# Mutating a minibinder against a Leptospira anti-sigma factor antagonist

A glycine, the only amino acid without a side chain, lay among the helical residues of the binding site on this Leptospira anti-sigma factor antagonist. The rest of the site mixed aliphatic side chains with polar ones.

Target sequence: MSGKERVVISLNYEVLNGDHENLRAFLNSHLEGSPSLVVLDLQEVQVLTSIALGALVAFANRLRSQGTRLETVNVSPKLLEIIKIVSLDQTLGIR

Starting binder, 64 residues: SLKELRDFLLDLARNIVEQNQGSEVKAMRLERESDDDSRFRIILTDSDGREYVFKADLAKFLRQ

Here is the predicted structure of the unmutated complex.
């Protein structure tokens, strides 16, 4: 389908550490165009709370259930270490 | 610390289940998965009786 879109979601501490429902709404708002690929950009953060990381995983699982591909980029070394400890790197599409 | 990392991983597992399924986690337990005690499973049971298993490897934090 030549009309498929790639969407980049840039995440920062303000949205990630804010209200959980607000974070969920922020993520989901990027799906209105039915993109074929979603990219999470974590360049602005070094760590995540368990709540925020859990929200990203839930978002990833929703995308998988909808057939939407997910990639996560610019992940800090410290955060990547946590993700690998629990084997979530494939789930989050780490690049 | 090791305790803080373990608590973070338990909280993470709980949040993944609750945010993904919309159900409350009712029980949580840890089971060792290897003789060296660095690998373990976090086993969660939600309000619907479903079980979820998360594998973790803490070898980096158990080197003393």
């Amino acid at each position: 389908m030549s009309g498929k879109e790639r969407v980049v979601i840039s995440l920062n501490y303000e949205v990630l550490n804010g209200d959980h429902e607000n974070l969920r709404a922020f993520l989901n708002s990027h799906l209105e165009g039915s993109p074929s690929l979603v990219v999470l950009d974590l360049q602005e953060v070094q760590v995540l709370t368990s709540i925020a990381l859990g929200a990203l995983v839930a978002f990833a699982n929703r995308l998988r259930s909808q057939g939407t591909r997910l990639e996560t980029v610019n992940v800090s070394p410290k955060l990547l270490e946590i993700i690998k400890i629990v084997s979530l790197d494939q789930t989050l599409g780490i690049r | 610390s090791l305790k803080e990392l373990r608590d973070f991983l338990l909280d993470l597992a709980r949040n993944i289940v609750e945010q993904n399924q919309g159900s409350e986690v009712k029980a949580m337990r840890l089971e060792r998965e290897s003789d060296d005690d660095s690998r373990f499973r976090i086993i969660l049971t939600d309000s619907d009786g479903r079980e979820y298993v998360f594998k973790a490897d803490l070898a980096k934090f158990l080197r003393q």

The binder's first helix lay across the site, and its third strand formed a backbone hydrogen bond with target I85. All structures and binding effects described here were computed, and none was tested experimentally. Each step mutated the current lead, the best design up to that point.

## Step 1: Q19M

Once Q19M was made, the predicted interaction with the target was strengthened. In the binder's first helix, glutamine had hydrogen-bonded to target H20 and the backbone of I51 and A55. Methionine gave up those bonds and packed against target H20, I51, G54 and A55, suggesting that this patch suited a nonpolar cover. Binder N15 also gained a bond to the target's S50 backbone, while binder F61 drew away from target I85. This variant became the current lead.

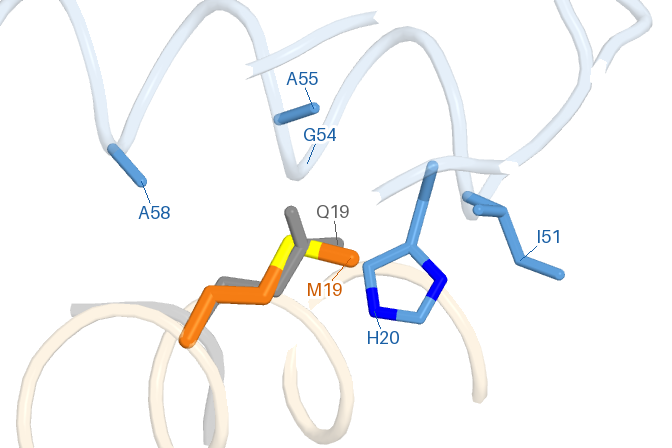
Q19M beside target H20, I51, G54 and A55, with the old side chain gray, the new one orange and target residues blue. In every panel, a dashed line is a polar contact in that particular model; the text counts only contacts that most of the models share.

## Step 2: F8Y

With F8Y, binding was predicted to be comparable to the current lead's. This first-helix phenylalanine had rested against target T49, S50, L53 and I82. Tyrosine added a hydrogen bond to the target's L48 backbone but lost the L53 contact, perhaps an even trade. The lead stayed unchanged.

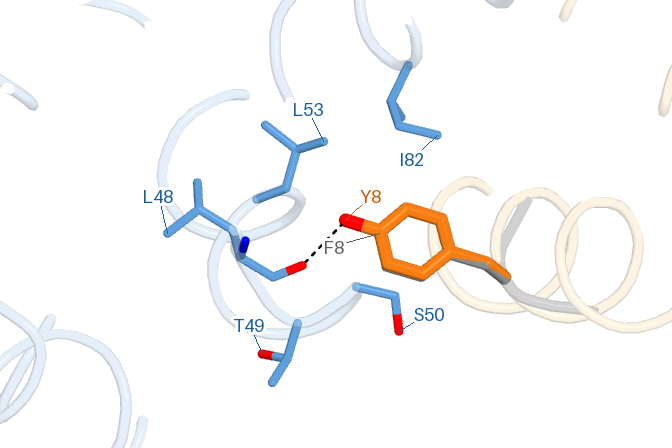
F8Y with target L48, T49, S50, L53 and I82.

## Step 3: F61Y

Here is what F61Y did to this binder: it left predicted affinity about the same. Phenylalanine, in the second helix, had only grazed target E81 and I85. Tyrosine packed against both and hydrogen-bonded to E81, a bond that may merely have replaced bonds to water. The mutation was not kept.

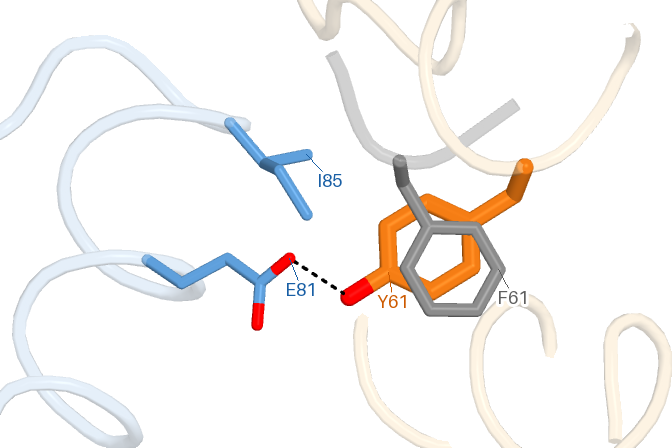
F61Y beside target E81 and I85.

## Step 4: F8M

Once F8M was made, the modeled interaction was severely undermined. The ring had contacted target T49, S50, L53 and I82, whereas the methionine variant could not be placed reliably and was dropped. Since tyrosine had been tolerated, this surface probably needed a broad, rigid ring.

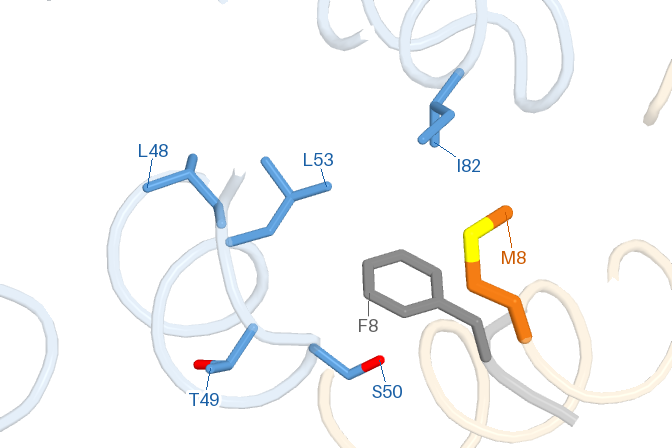
F8M with target L48, T49, S50, L53 and I82.

## Step 5: L9F, D11S and N20T

With L9F, D11S and N20T in the first helix, binding was expected to be poorer. Binder position 9 still met target V86, and position 11 still skimmed target S50. Position 20 exchanged contact with target A58 for packing and a hydrogen bond with N61. Binder L12 reached target V86, and binder F61 replaced L58 against target I85. These shifts revealed no clear culprit, and the set was discarded.

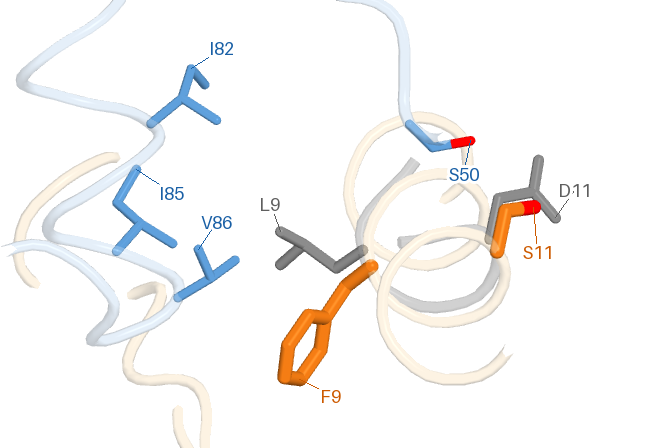
L9F and D11S with target S50, I82, I85 and V86.

## Step 6: L12R, K55G and D57E

Together, L12R, K55G and D57E sharply lowered predicted affinity, leaving no dependable bound arrangement. Binder L12 had packed against target L53. In the binder's third strand, K55 had brushed target I85 and V86, and D57 had supplied the backbone bond. Arginine may have buried a charge, or glycine may have loosened the strand, but the effects could not be separated. The lead stood.

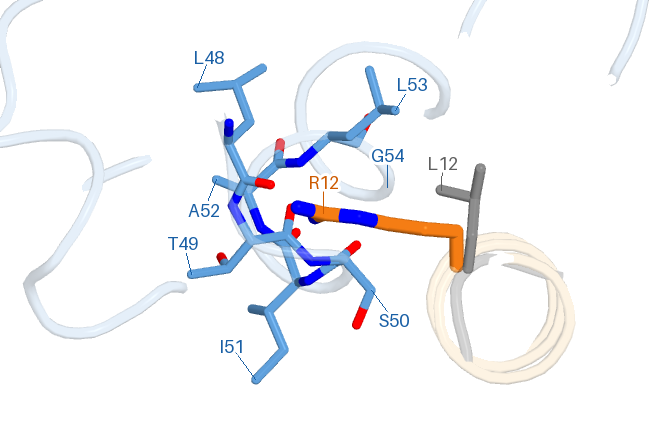
L12R laid onto the earlier design's pose, beside target residues L48 through G54.

## Step 7: L12Y

Once L12Y was made, the computed interaction was greatly weakened. Leucine's contact with target L53 gave way to a complex too uncertain to interpret. Tyrosine, like arginine, is longer and more polar than leucine, so this first-helix position plausibly required a compact hydrophobic residue. Leucine stayed.

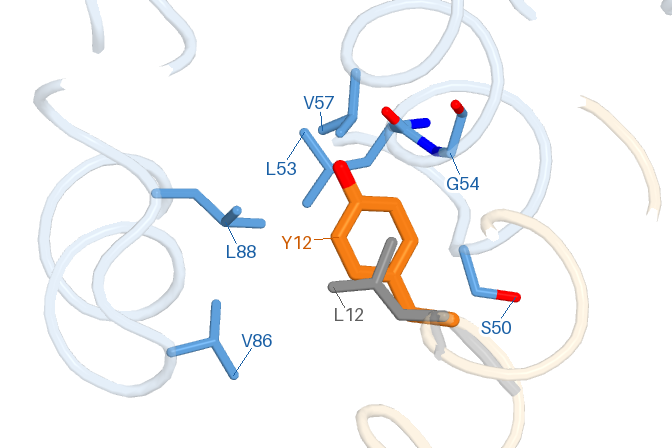
L12Y laid onto the earlier design's pose, near target L53, V57, V86 and L88.

## Step 8: N20W

With N20W, predicted binding was poorer. The binder's asparagine had touched target A58, and tryptophan spread across A58, N61 and R62, while binder F61 regained target I85. The wider contact did not explain the decline, though it showed that covering more surface need not help. The mutation was set aside.

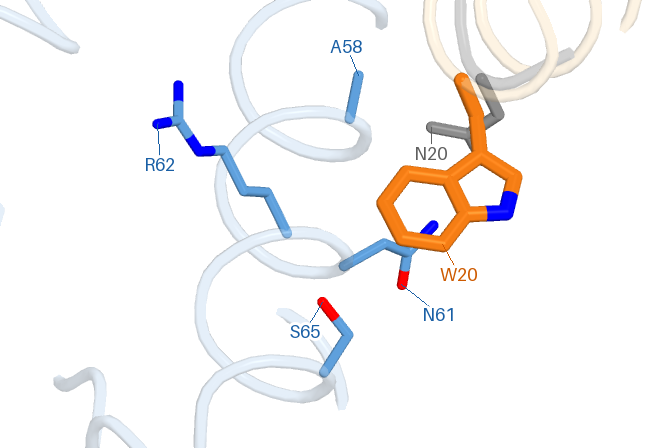
N20W with target A58, N61, R62 and S65.

## Step 9: D11L, N15L and Q64Y

Here is what D11L, N15L and Q64Y did: they cut predicted affinity steeply, and no trustworthy complex emerged. Binder N15 had hydrogen-bonded to target S50 and packed against I51. Binder D11 had made only glancing contact, and Q64, at the chain's end, none that persisted. Leucines may have deprived the target's serine of polar partners, although no mutation was isolated. None was kept.

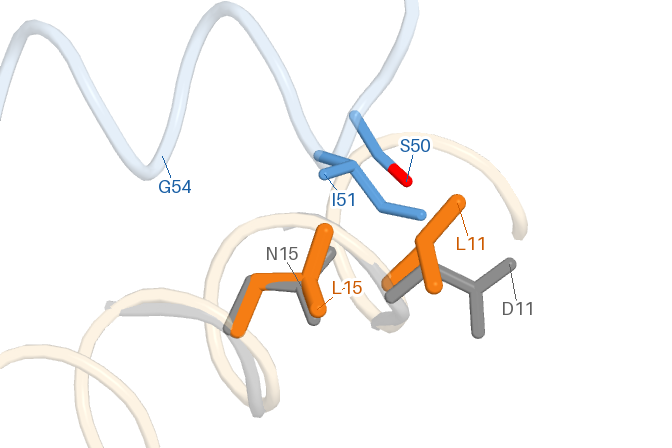
N15L and D11L laid onto the earlier design's pose, near target S50, I51 and G54.

## Step 10: I16Q and A56Y

Once I16Q and A56Y were made, the predicted interaction was badly undermined, and the binder's placement became uncertain. Its first-helix I16 had rested on target V57, while its third-strand A56 had lightly touched target I85 and V86. A polar amide on a hydrophobic patch, or a large ring in alanine's space, could have been responsible. Both mutations were dropped.

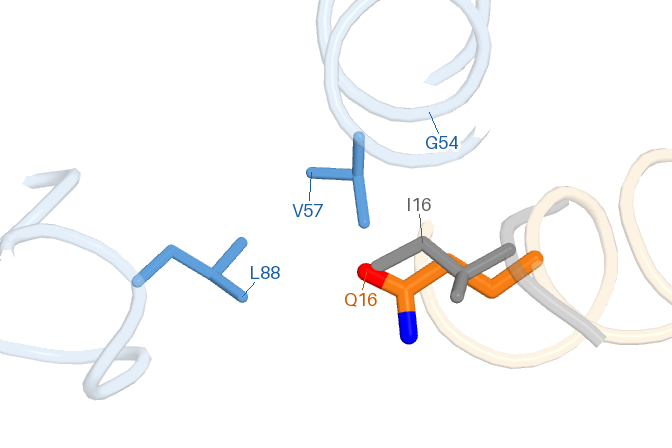
I16Q with target G54, V57 and L88.

## Step 11: N15H, M19F and F54M

With N15H, M19F and F54M, binding was expected to be better. Histidine lost asparagine's hydrogen bonds to target S50 but packed against S50 and I51. Phenylalanine covered target H20, I51, G54 and A55, as methionine had. In the binder's third strand, M54 reached target V86, where F54 had made no lasting contact. Improved packing may explain the gain, but no single mutation could claim it. All three entered the current lead.

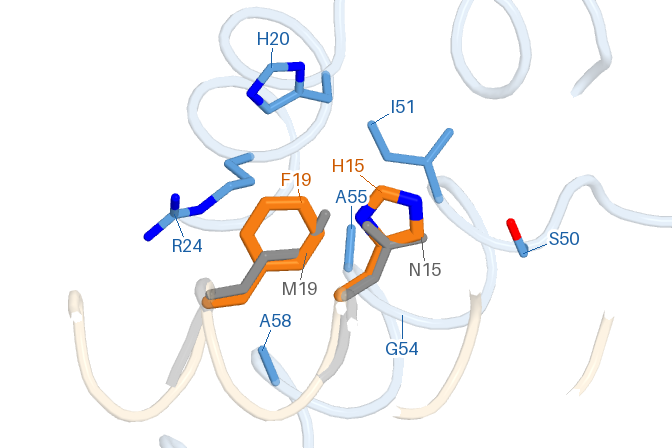
M19F and N15H with target H20, S50, I51, G54 and A55.

## Step 12: F8Y and N20T

Together, F8Y and N20T raised predicted affinity. Tyrosine again traded contact with target L53 for a hydrogen bond to the L48 backbone. In this lead, binder N20 already hydrogen-bonded to target N61; threonine kept that bond and added packing, plausibly through its methyl group. F8Y had been neutral alone and N20T had belonged to a losing set, so their value seemed to depend on the surrounding sequence. Both were carried forward.

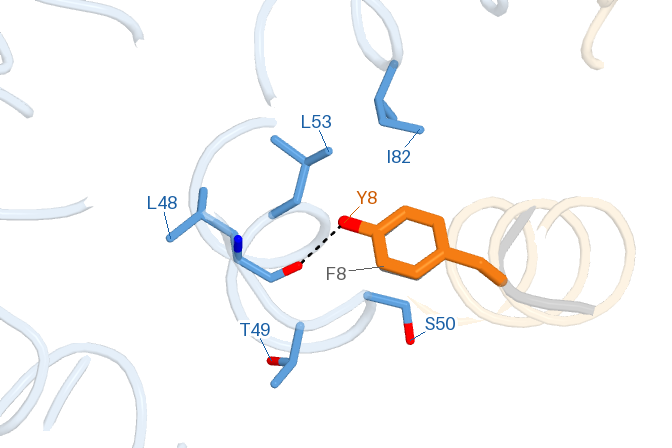
F8Y beside target L48, T49, S50, L53 and I82.

## Step 13: F19M and S23T

Once F19M and S23T were made, the modeled interaction was roughly preserved. Methionine retained target H20, I51 and A55 but lost G54, and binder loop position 23 had no stable target contact before or after. Either hydrophobic residue apparently served at position 19, hinting that M19F alone had not driven the gain in step 11. The lead was unchanged.

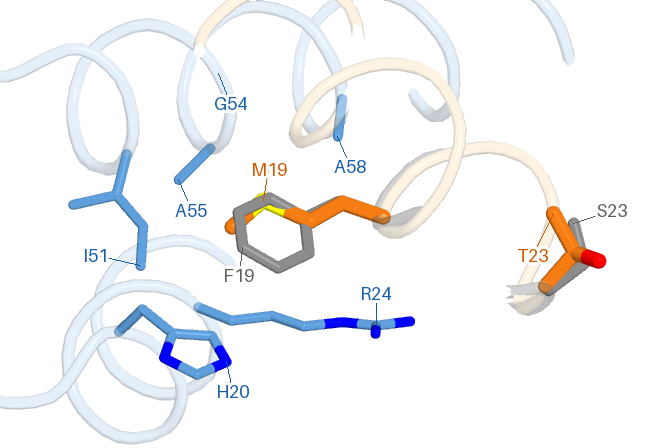
F19M and S23T with target H20, I51, G54 and A55.

## Step 14: D11Y

With D11Y, binding was predicted to be much poorer. Aspartate had scarcely reached target S50, whereas tyrosine packed against it, and binder L5 gained contact with target I85. These contacts did not account for the loss. Aspartate's charge may have mattered within the binder, and it was retained.

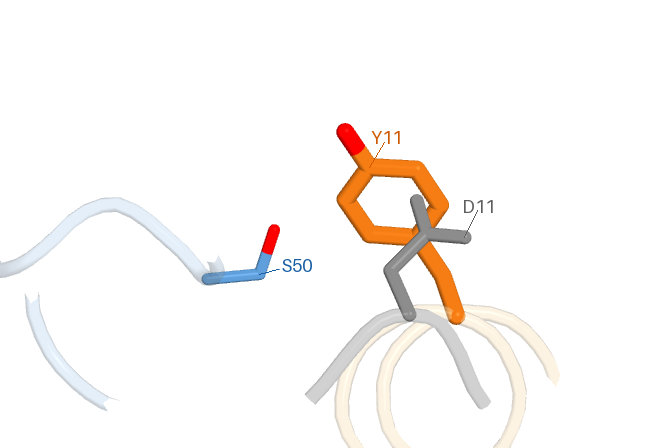
D11Y beside target S50.

## Step 15: L5Y, F19W and T20Q

Here is what L5Y, F19W and T20Q did: they greatly lowered predicted affinity. Along the first helix, Y5 packed against target I85, which leucine had only grazed. Binder W19 kept target H20 and A55 but exchanged I51 and G54 for R24 and A58. Binder Q20 kept the bond to target N61 and added A58, while binder Y8 gained a bond to the target's T49 backbone. Tryptophan may have been too large to settle over the glycine, though the other mutations could share the blame. The set was rejected.

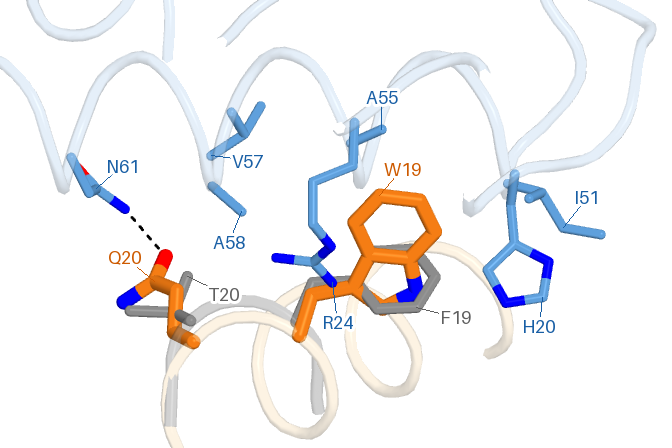
F19W and T20Q with target H20, R24, I51, A55, A58 and N61.

## Step 16: D57N

Once D57N was made, the predicted interaction remained about as strong as the current lead's. Both residues formed the third strand's backbone hydrogen bond with target I85. That bond uses no side-chain atoms, which probably explains why removing the charge mattered little. The mutation was not adopted.

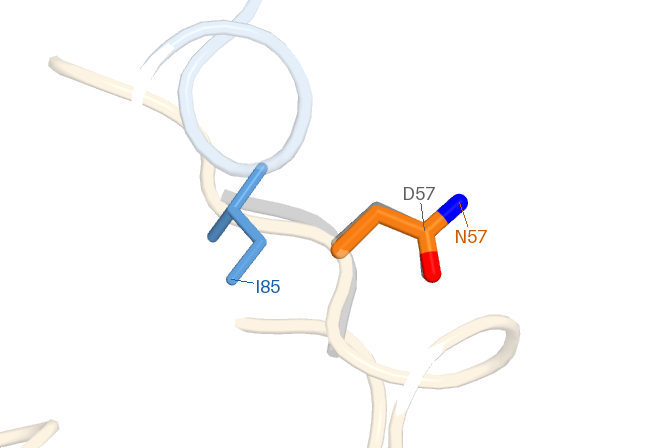
D57N beside target I85.

## The final design: F8Y, N15H, Q19F, N20T and F54M

The best design came from step 12 and was predicted to bind far better than the start, with a confidently modeled interface.

Final sequence: SLKELRDYLLDLARHIVEFTQGSEVKAMRLERESDDDSRFRIILTDSDGREYVMKADLAKFLRQ

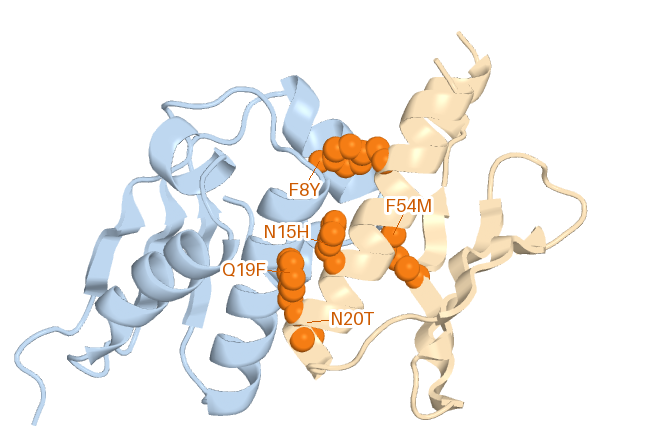
The final complex, with the target pale blue, the binder pale orange and side chains that differ from the start as orange spheres.

## What this target wants from a binder

The predictions favored a largely hydrophobic first-helix face. Binder position 8 suited an aromatic ring against target T49, S50 and I82, while binder L9, L12 and I16 supplied aliphatic contacts to target V86, L53 and V57, respectively. Position 19 did best with phenylalanine or methionine over target H20, I51 and A55, beside the glycine.

The favored combination also placed binder H15 against target S50 and I51, and a small polar residue, binder T20, against target N61. Binder M54 and L58 covered target V86 and I85, and either aspartate or asparagine at binder position 57 maintained the backbone bond.

The predictions disfavored methionine at binder position 8, tyrosine at 11 or 12, and tryptophan at 20. Arginine at 12, leucine at 15, glutamine at 16 and tryptophan at 19 were also suspect, though tried only alongside other mutations. Overall, a side chain's fit appeared to matter more than its reach.